The target is a stress-response A/B barrel domain-containing protein from Chaetomiaceae.

Target sequence: MPRCIHRETFFKVPDQEGVQKLLEAYRVLEKNQNRNGKPYILNLRAEQVLDDPRSKGYTVMAKMTFRDREDMQYFDGWCEAHETLKKTAMEVTTERPLVIGFKGEEMADIPPAERAEEGSAKTRTNSTDSITGP

Starting binder: GKAEKQRLIDVLFAELVKLMRKQRRKSSDPEEIAANVTRDFAGVVEALGLSGKQKRTAATVLTRFLEMQDI

A model of the two together, with the target as the first chain:
């Protein structure tokens, strides 16, 4: 079974206003991302990086997971929601972002709660059985 | 002024998106795609009749646009 692909992107955004604008752009991306009308990016999130000199000036981190290389290639070149993010990134960053990709777990091993299609709010307990039935 | 420069940037960005998609239909090689977009963008700049200062802005926009394609 093919392994998923994890992607992490780090940005140098010098202004706090720019940081917030980029974080909002990632929220918009999560809401609007689709391939043929369906969400395809798994486990998408972005966060402000802590103010620590060991971070080397990086101020925003984004992570996402793709089911396979085809979905990642769609993200890179064809996803309309991603083009809006690229424009925002161009406006707020001072240099080329750092992009790191790597192989992850097989899709069968990813807990359902981490998949993009689990983005709706769900309340789950450890017990799913009804014991009151006959 | 600043508003005119921003309008130019918005136009150039939109043209670059179109050029990029055109080249991605023809090739999967990122370096070939970037080279062909750069070549075709020169034609867009010429057709727009940009001033020397506006051409420097266009060069900067192209560079930044290409840098953002990796994210």

All structures and binding effects described here are predicted by computer, not measured.

What do F13Y and V17I do together in the binder's first helix? Phe13 rests against the target's Lys87 and Met90, while Val17 grazes its Glu83.

Prediction: The mutant is less likely to bind, by the model, so the starting design remains the parent sequence. Tyr13 keeps the packing and adds a hydrogen bond to the backbone of target Lys87, and Ile17 still only grazes Glu83. These contacts don't explain the decline.

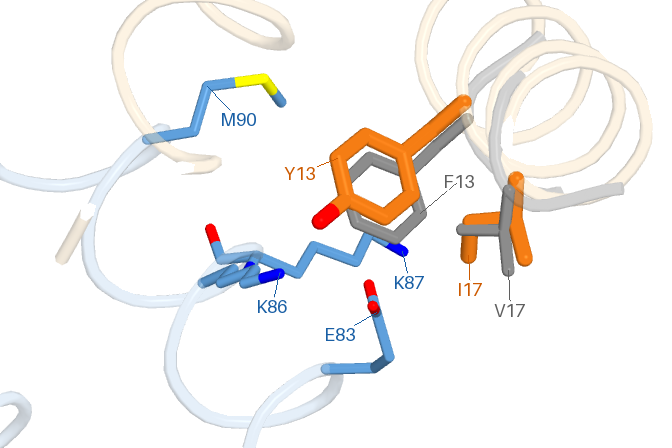
F13Y and V17I near target Glu83, Lys87 and Met90, with old side chains gray, new ones orange and target residues blue. Each close-up shows one of several predicted models, with close polar atoms joined by dashes; the text goes by what most predictions agree on, which may be fewer bonds.

How about R21Q with R24M, farther along that helix? Both arginines lie against the target's Trp78. Arg21 also hydrogen-bonds to its backbone, while Arg24 touches target Gly77 and sits near the like-charged Lys86.

Prediction: This pair comes out behind. Packing survives and the charge repulsion goes, but Gln21 lacks the backbone hydrogen bond. That loss may matter, though either substitution could be responsible.

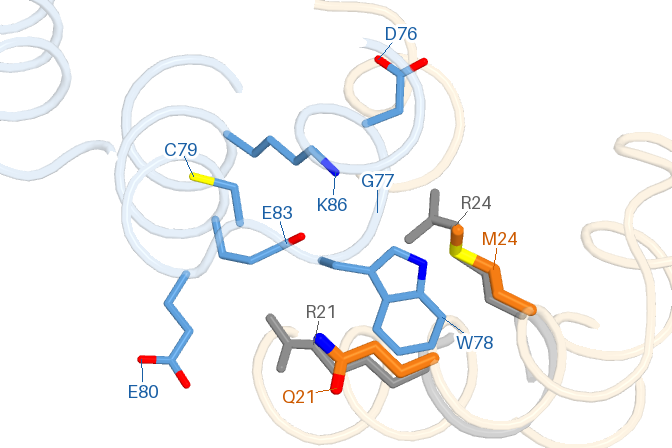
R21Q and R24M beside target Gly77, Trp78 and Lys86.

What does F13Y do alone, adding a hydroxyl to the ring that meets the target's Lys87 and Met90?

Prediction: The mutant is about level with the parent sequence. Tyr13 packs as before and hydrogen-bonds to target Glu83 and Lys87, for no net gain. This points to V17I as the earlier liability, at least alongside tyrosine.

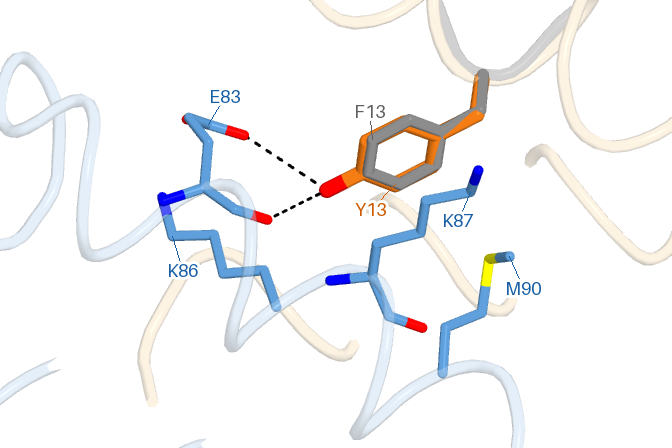
F13Y with target Glu83, Lys87 and Met90.

What happens with I71Y, at the tip of the binder's tail? Ile71 nestles among the target's Thr9, Phe11, Leu85, Lys86 and Pro97, and its backbone hydrogen-bonds to His82.

Prediction: Binding is far less likely, by the model. Tyr71 finds no stable contact, and neighboring Asp70 loses its links to target Arg7 and Arg96. A large, polar-tipped ring probably fits this mostly hydrophobic pocket poorly, dislodging the tail.

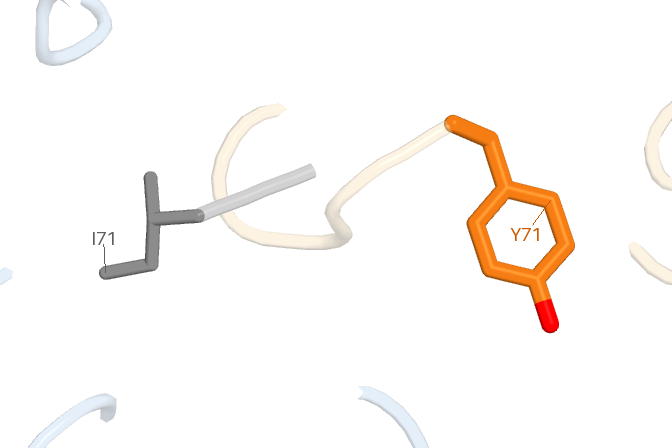
I71Y, with the old binder overlaid on the new pose and no target residue near enough to draw.

Does E67D matter? It shortens an acidic side chain in the binder's third helix that leans on the target's Arg96.

Prediction: Little changes. Asp67 still lies against Arg96, suggesting that either length of acid will do.

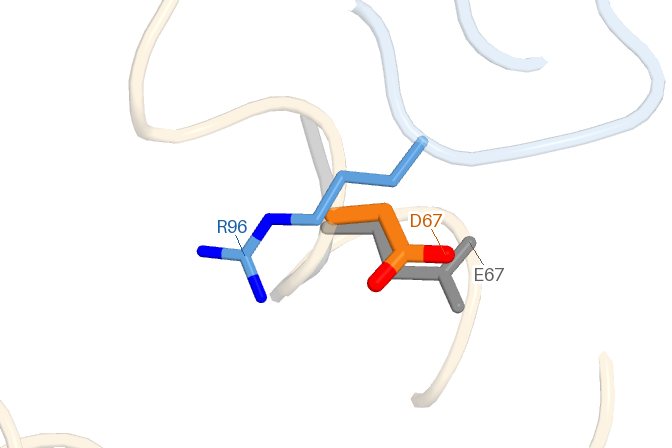
E67D next to target Arg96.

What about R64T in the same helix? Arg64 packs against the target's Met90 and hydrogen-bonds to that residue's backbone and to Thr93.

Prediction: The mutant falls behind the parent sequence. Thr64 still touches Met90 but makes none of the hydrogen bonds, presumably because it is too short to reach.

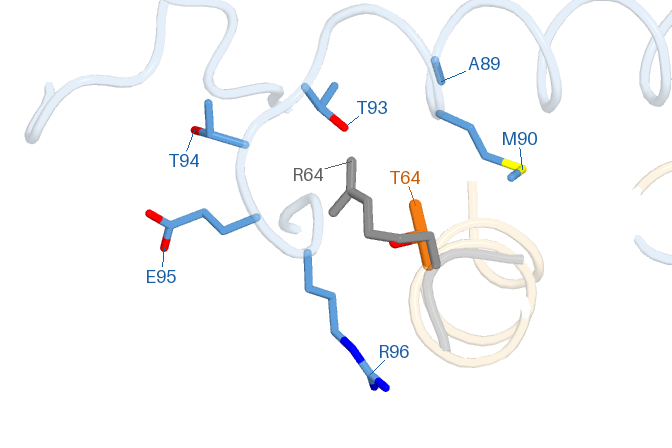
R64T near target Met90 and Thr93.

How does I71K fare, putting a flexible, charged side chain where isoleucine meets the target's Phe11, Leu85 and Pro97?

Prediction: It is less likely to bind, by the model. Lys71 has no lasting contact, and the backbone of binder Asp70 lets go of target Arg7. The cost of burying a charge likely keeps lysine out of the pocket.

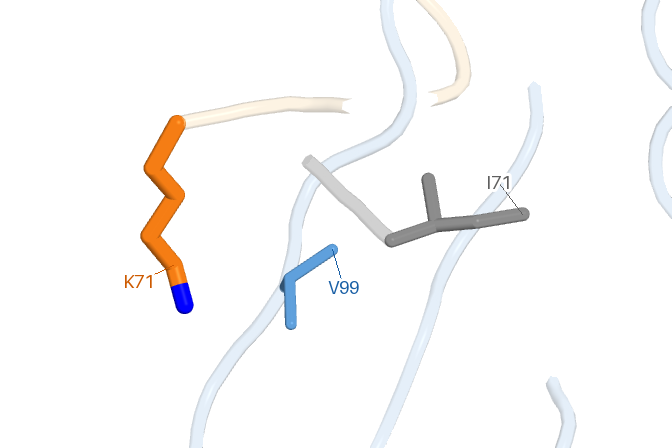
I71K near target Val99, with the old binder overlaid on the new pose.

What does L66V do at a third-helix position with no steady target contact?

Prediction: The outlook is essentially unchanged. Val66 merely brushes the target's Arg96, so this position seems peripheral.

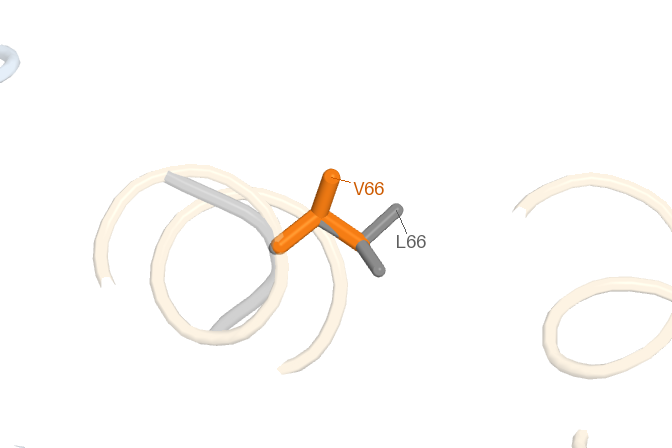
L66V, with no target residue close enough to show.

What comes of pairing P30E with E67L? Pro30, in the binder's second helix, makes no regular target contact, while Glu67 rests on the target's Arg96.

Prediction: The mutant comes out ahead and becomes the parent sequence. Leu67 packs against target Glu95 as well as Arg96, although binder Arg64 loses its bonds to Thr93. Leucine may suit the nonpolar stems of those charged side chains, but Glu30, still off the interface, could contribute through the fold.

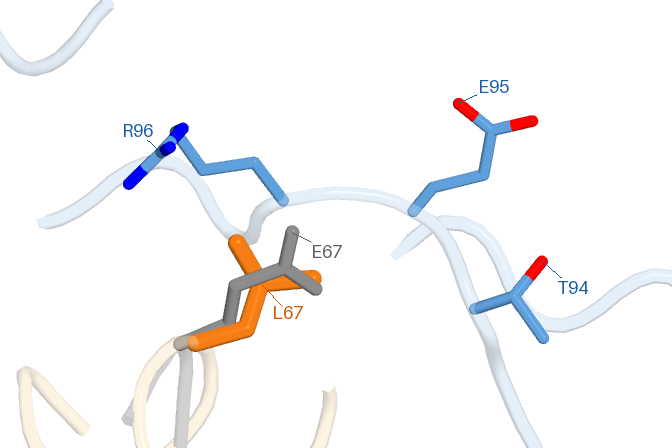
E67L beside target Glu95 and Arg96.

What is the effect of A14P, at a first-helix alanine with no stable hold on the target?

Prediction: By the model, this mutant is more likely to bind, and it takes over as the parent sequence. Pro14 makes no steady contact either, but adjacent Phe13 now also touches target Glu83. Proline usually disrupts helices, so a small change in helix shape is a possible, uncertain explanation.

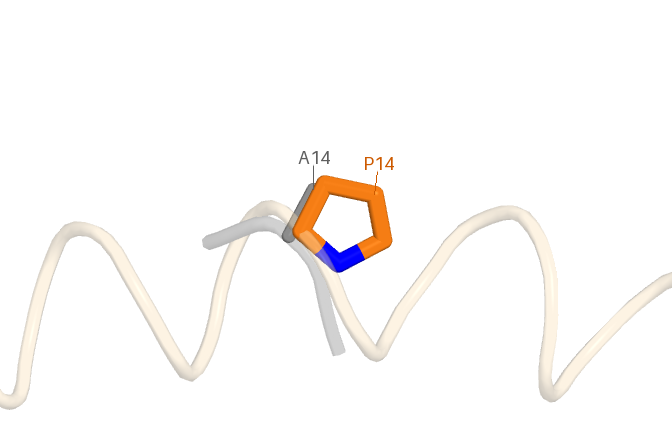
A14P, with no target residue within drawing range.

How do Q69E and I71F work together? Gln69 touches and hydrogen-bonds to the target's Lys86. Ile71 fills its pocket, with backbone bonds to target Arg7 and His82.

Prediction: They come out behind. Glu69 forms a salt bridge with Lys86, and Phe71 stays in the pocket and reaches target Ala89, but binder residues 70 and 71 both lose their backbone bonds to Arg7. The larger ring may shift the tail, though its effect can't be separated from that of Q69E.

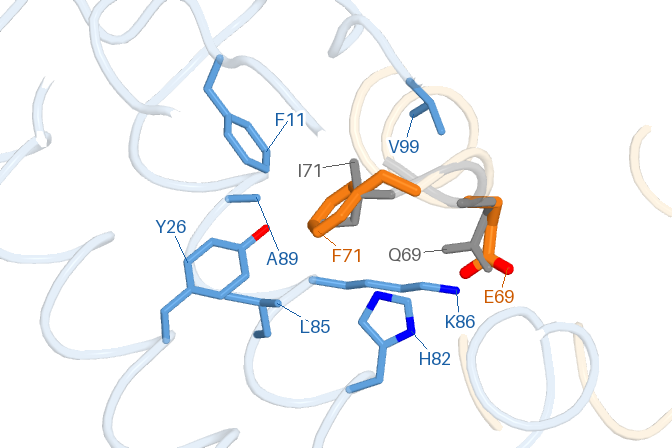
Q69E and I71F among target Phe11, His82, Leu85, Lys86 and Ala89.

What about Q6R and Q23H in the first helix? Gln6 hydrogen-bonds to the target's Glu91, while Gln23 has no regular partner on the target.

Prediction: The mutant roughly ties with the parent sequence. Arg6 gives up the bond and sits near the target's positive Lys21, His23 stays off the interface, and binder Leu67 picks up contact with Glu95. The Gln6 bond appears dispensable.

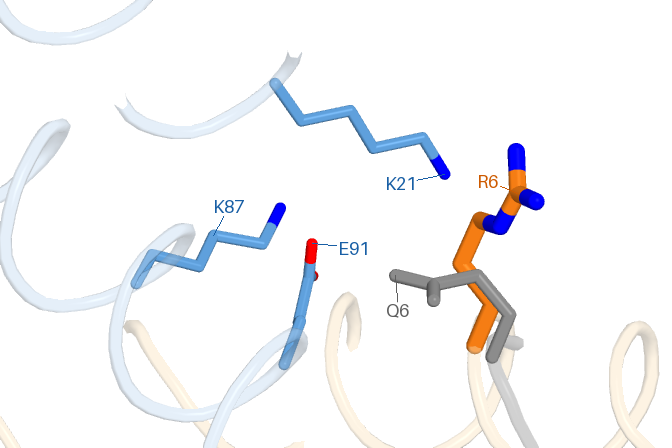
Q6R with target Lys21, Lys87 and Glu91.

What follows from R21E with I71R? In the current parent sequence, Arg21 holds the target's Trp78 and forms a salt bridge with Glu80, while Ile71 occupies the pocket by Phe11.

Prediction: This mutant lands far behind. Glu21 only skims Trp78, Arg71 has no stable contact, and binder Asp70 loses its bond to target Arg7. Both substitutions plausibly hurt, one bringing an acid to an acidic patch and the other a charge to a hydrophobic pocket.

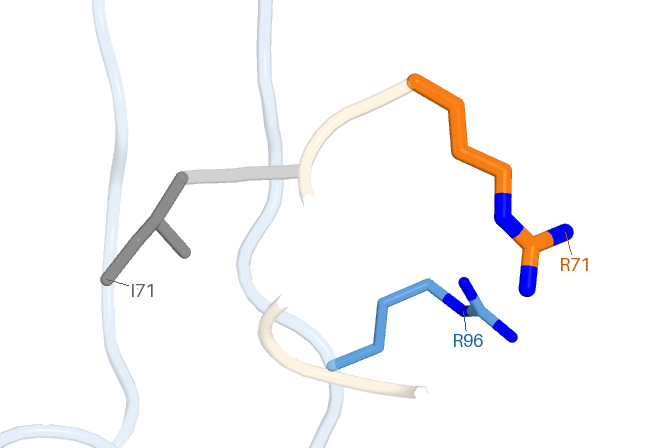
I71R near target Arg96, with the old binder overlaid on the new pose.

How does R21F compare with the arginine that packs on target Trp78, bonds to its backbone and pairs with Glu80?

Prediction: Binding becomes less likely, by the model. Phe21 lies against target Trp78, Glu80 and Glu83 but can form neither polar link. Other hydrogen bonds appear elsewhere, yet the binder's tail loses its hold on target Arg7 and Thr9. Packing alone seems insufficient at position 21.

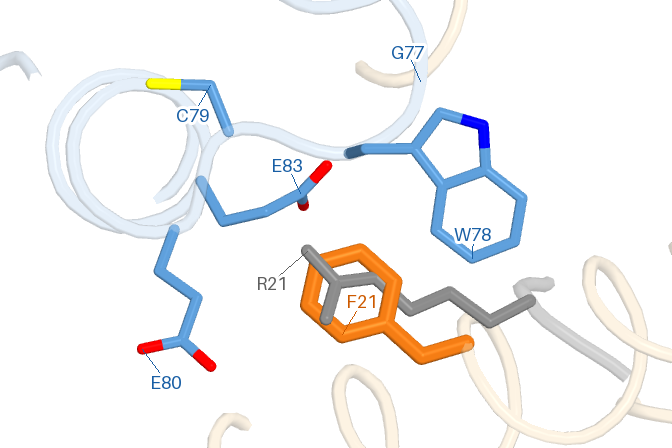
R21F against target Trp78, Glu80 and Glu83.

What do I9R and I71W do? Ile9, in the first helix, touches the target's Glu91, and Ile71 sits against its Phe11, Leu85 and Pro97.

Prediction: The mutant is much less likely to bind, by the model. Neither new residue keeps a steady contact, and binder Asp70 again releases target Arg7. Tryptophan is probably too bulky for the pocket, though Arg9 may share the blame.

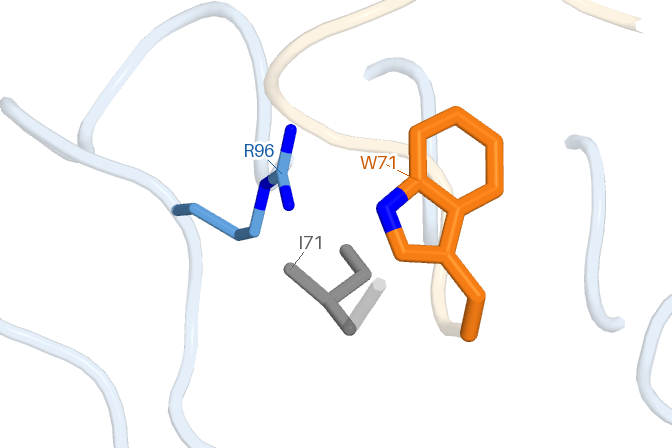
I71W near target Arg96, with the old binder overlaid on the new pose.

What happens when R21H joins L67I? Arg21 engages the target's Trp78 and Glu80, and Leu67 leans on its Arg96.

Prediction: The pair is about even with the parent sequence. His21 packs on Trp78 and hydrogen-bonds to target Glu83 and the Gly77 backbone, while Ile67 keeps the Arg96 contact. Histidine may suffice because it combines packing with a backbone bond, as arginine does.

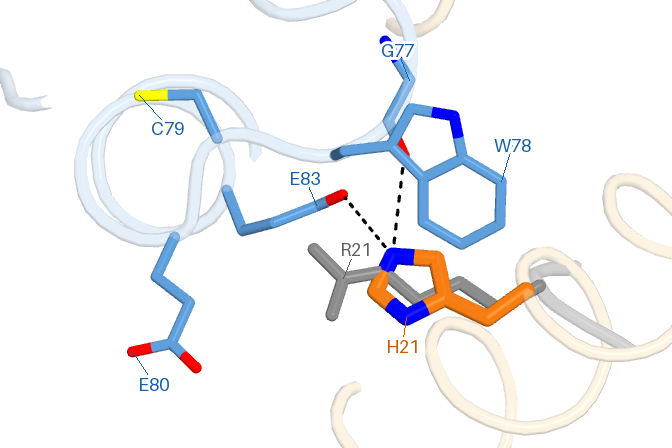
R21H near target Gly77, Trp78 and Glu83.

And R21H with F13H? Phe13 now lies across the target's Glu83, Lys87 and Met90, while Arg21 meets Trp78 and Glu80.

Prediction: There is no clear difference. His13 keeps the same packing partners, and His21 again touches Trp78 and bonds to the Gly77 backbone. Position 13 seems to accept various rings, and the Glu80 salt bridge looks optional.

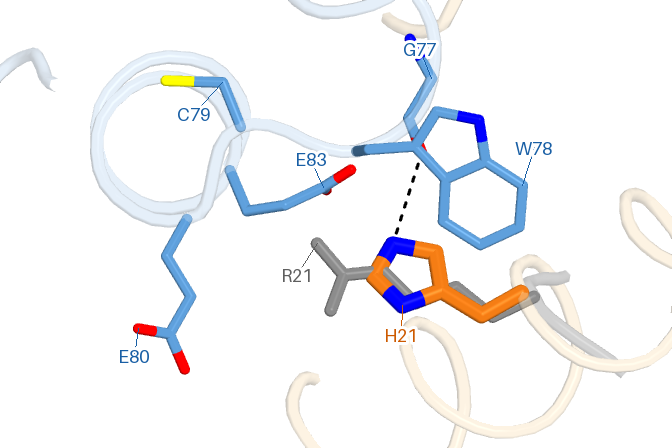
R21H alongside target Gly77, Trp78 and Glu80.

How do A34F and D70G fare? Ala34, in the second helix, has no steady target contact. Asp70 forms a salt bridge with the target's Arg96 and a backbone bond to Arg7.

Prediction: This mutant comes out ahead and is the new parent sequence. Gly70 keeps the Arg7 bond but not the salt bridge, binder Ile71 loses its backbone bonds, and Phe34 stays off the interface. The contacts don't account for the gain. Glycine might relax the tail, or phenylalanine might firm up the fold.

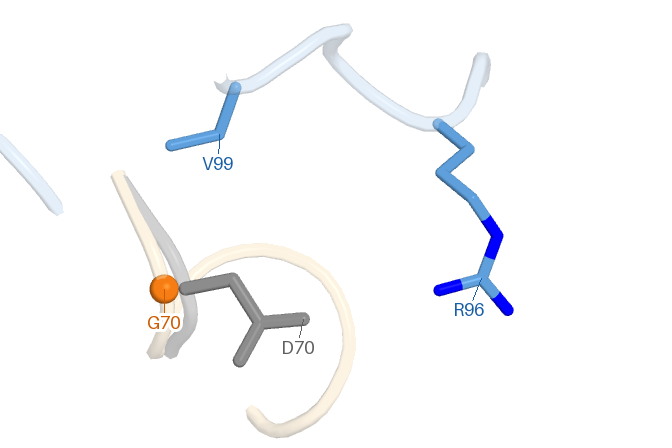
D70G near target Arg96 and Val99.

What about R24K with L67F? Arg24 rests on the target's Gly77 and Trp78, and Leu67 on its Arg96.

Prediction: The mutant trails the parent sequence. Lys24 trades its packing for a bond to the backbone of target Asp76 and remains near the positive Lys86. Phe67 still touches Arg96, and binder Arg21 gains a bond to Gly77. The lost packing may be the cost, but neither substitution is tested alone.

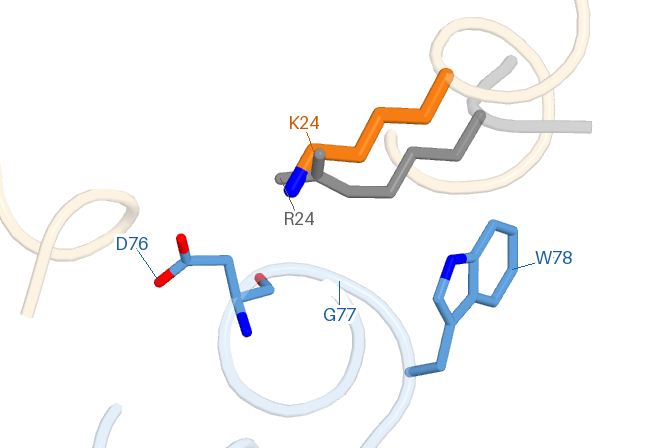
R24K beside target Asp76, Gly77 and Trp78.

The best design overall carries A14P, P30E, A34F, E67L and D70G. It comes out far ahead of the start in the prediction, with a confidently modelled interface.

Final binder: GKAEKQRLIDVLFPELVKLMRKQRRKSSDEEEIFANVTRDFAGVVEALGLSGKQKRTAATVLTRFLLMQGI

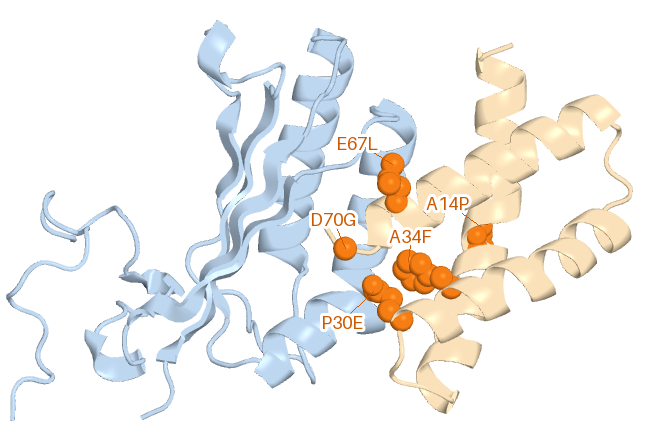
The final complex, with the target pale blue, the binder pale orange and side chains that differ from the start as orange spheres.

The predictions favor a compact hydrophobic residue, here isoleucine, at binder position 71, in the pocket formed by target Thr9, Phe11, Leu85, Lys86 and Pro97. Every mutant with a charge or an aromatic ring there falls behind. Position 70 keeps a backbone bond to target Arg7 in each improved design, and glycine is enough to supply it.

Around the target's Trp78, the model prefers a residue at binder position 21 that both packs and hydrogen-bonds to the backbone, such as arginine or histidine. Mutants with glutamine, glutamate or phenylalanine there fare worse, though only phenylalanine is tested alone. Binder Arg24 and Arg25 complete the packing on Trp78.

Near the target's Met90, the predictions support a ring at binder position 13 and the long hydrogen-bond donor Arg64 over a short threonine. Binder Met68 adds hydrophobic packing there, and Asp10 pairs with target Lys87, although neither is varied. Valine looks safer than isoleucine at binder position 17, while position 67 tolerates several side chains against target Arg96, with leucine in the best design. Extra hydrogen bonds or salt bridges alone do not reliably raise the predicted chance of binding, so the safest course is to preserve the pocket and the Trp78 contacts first.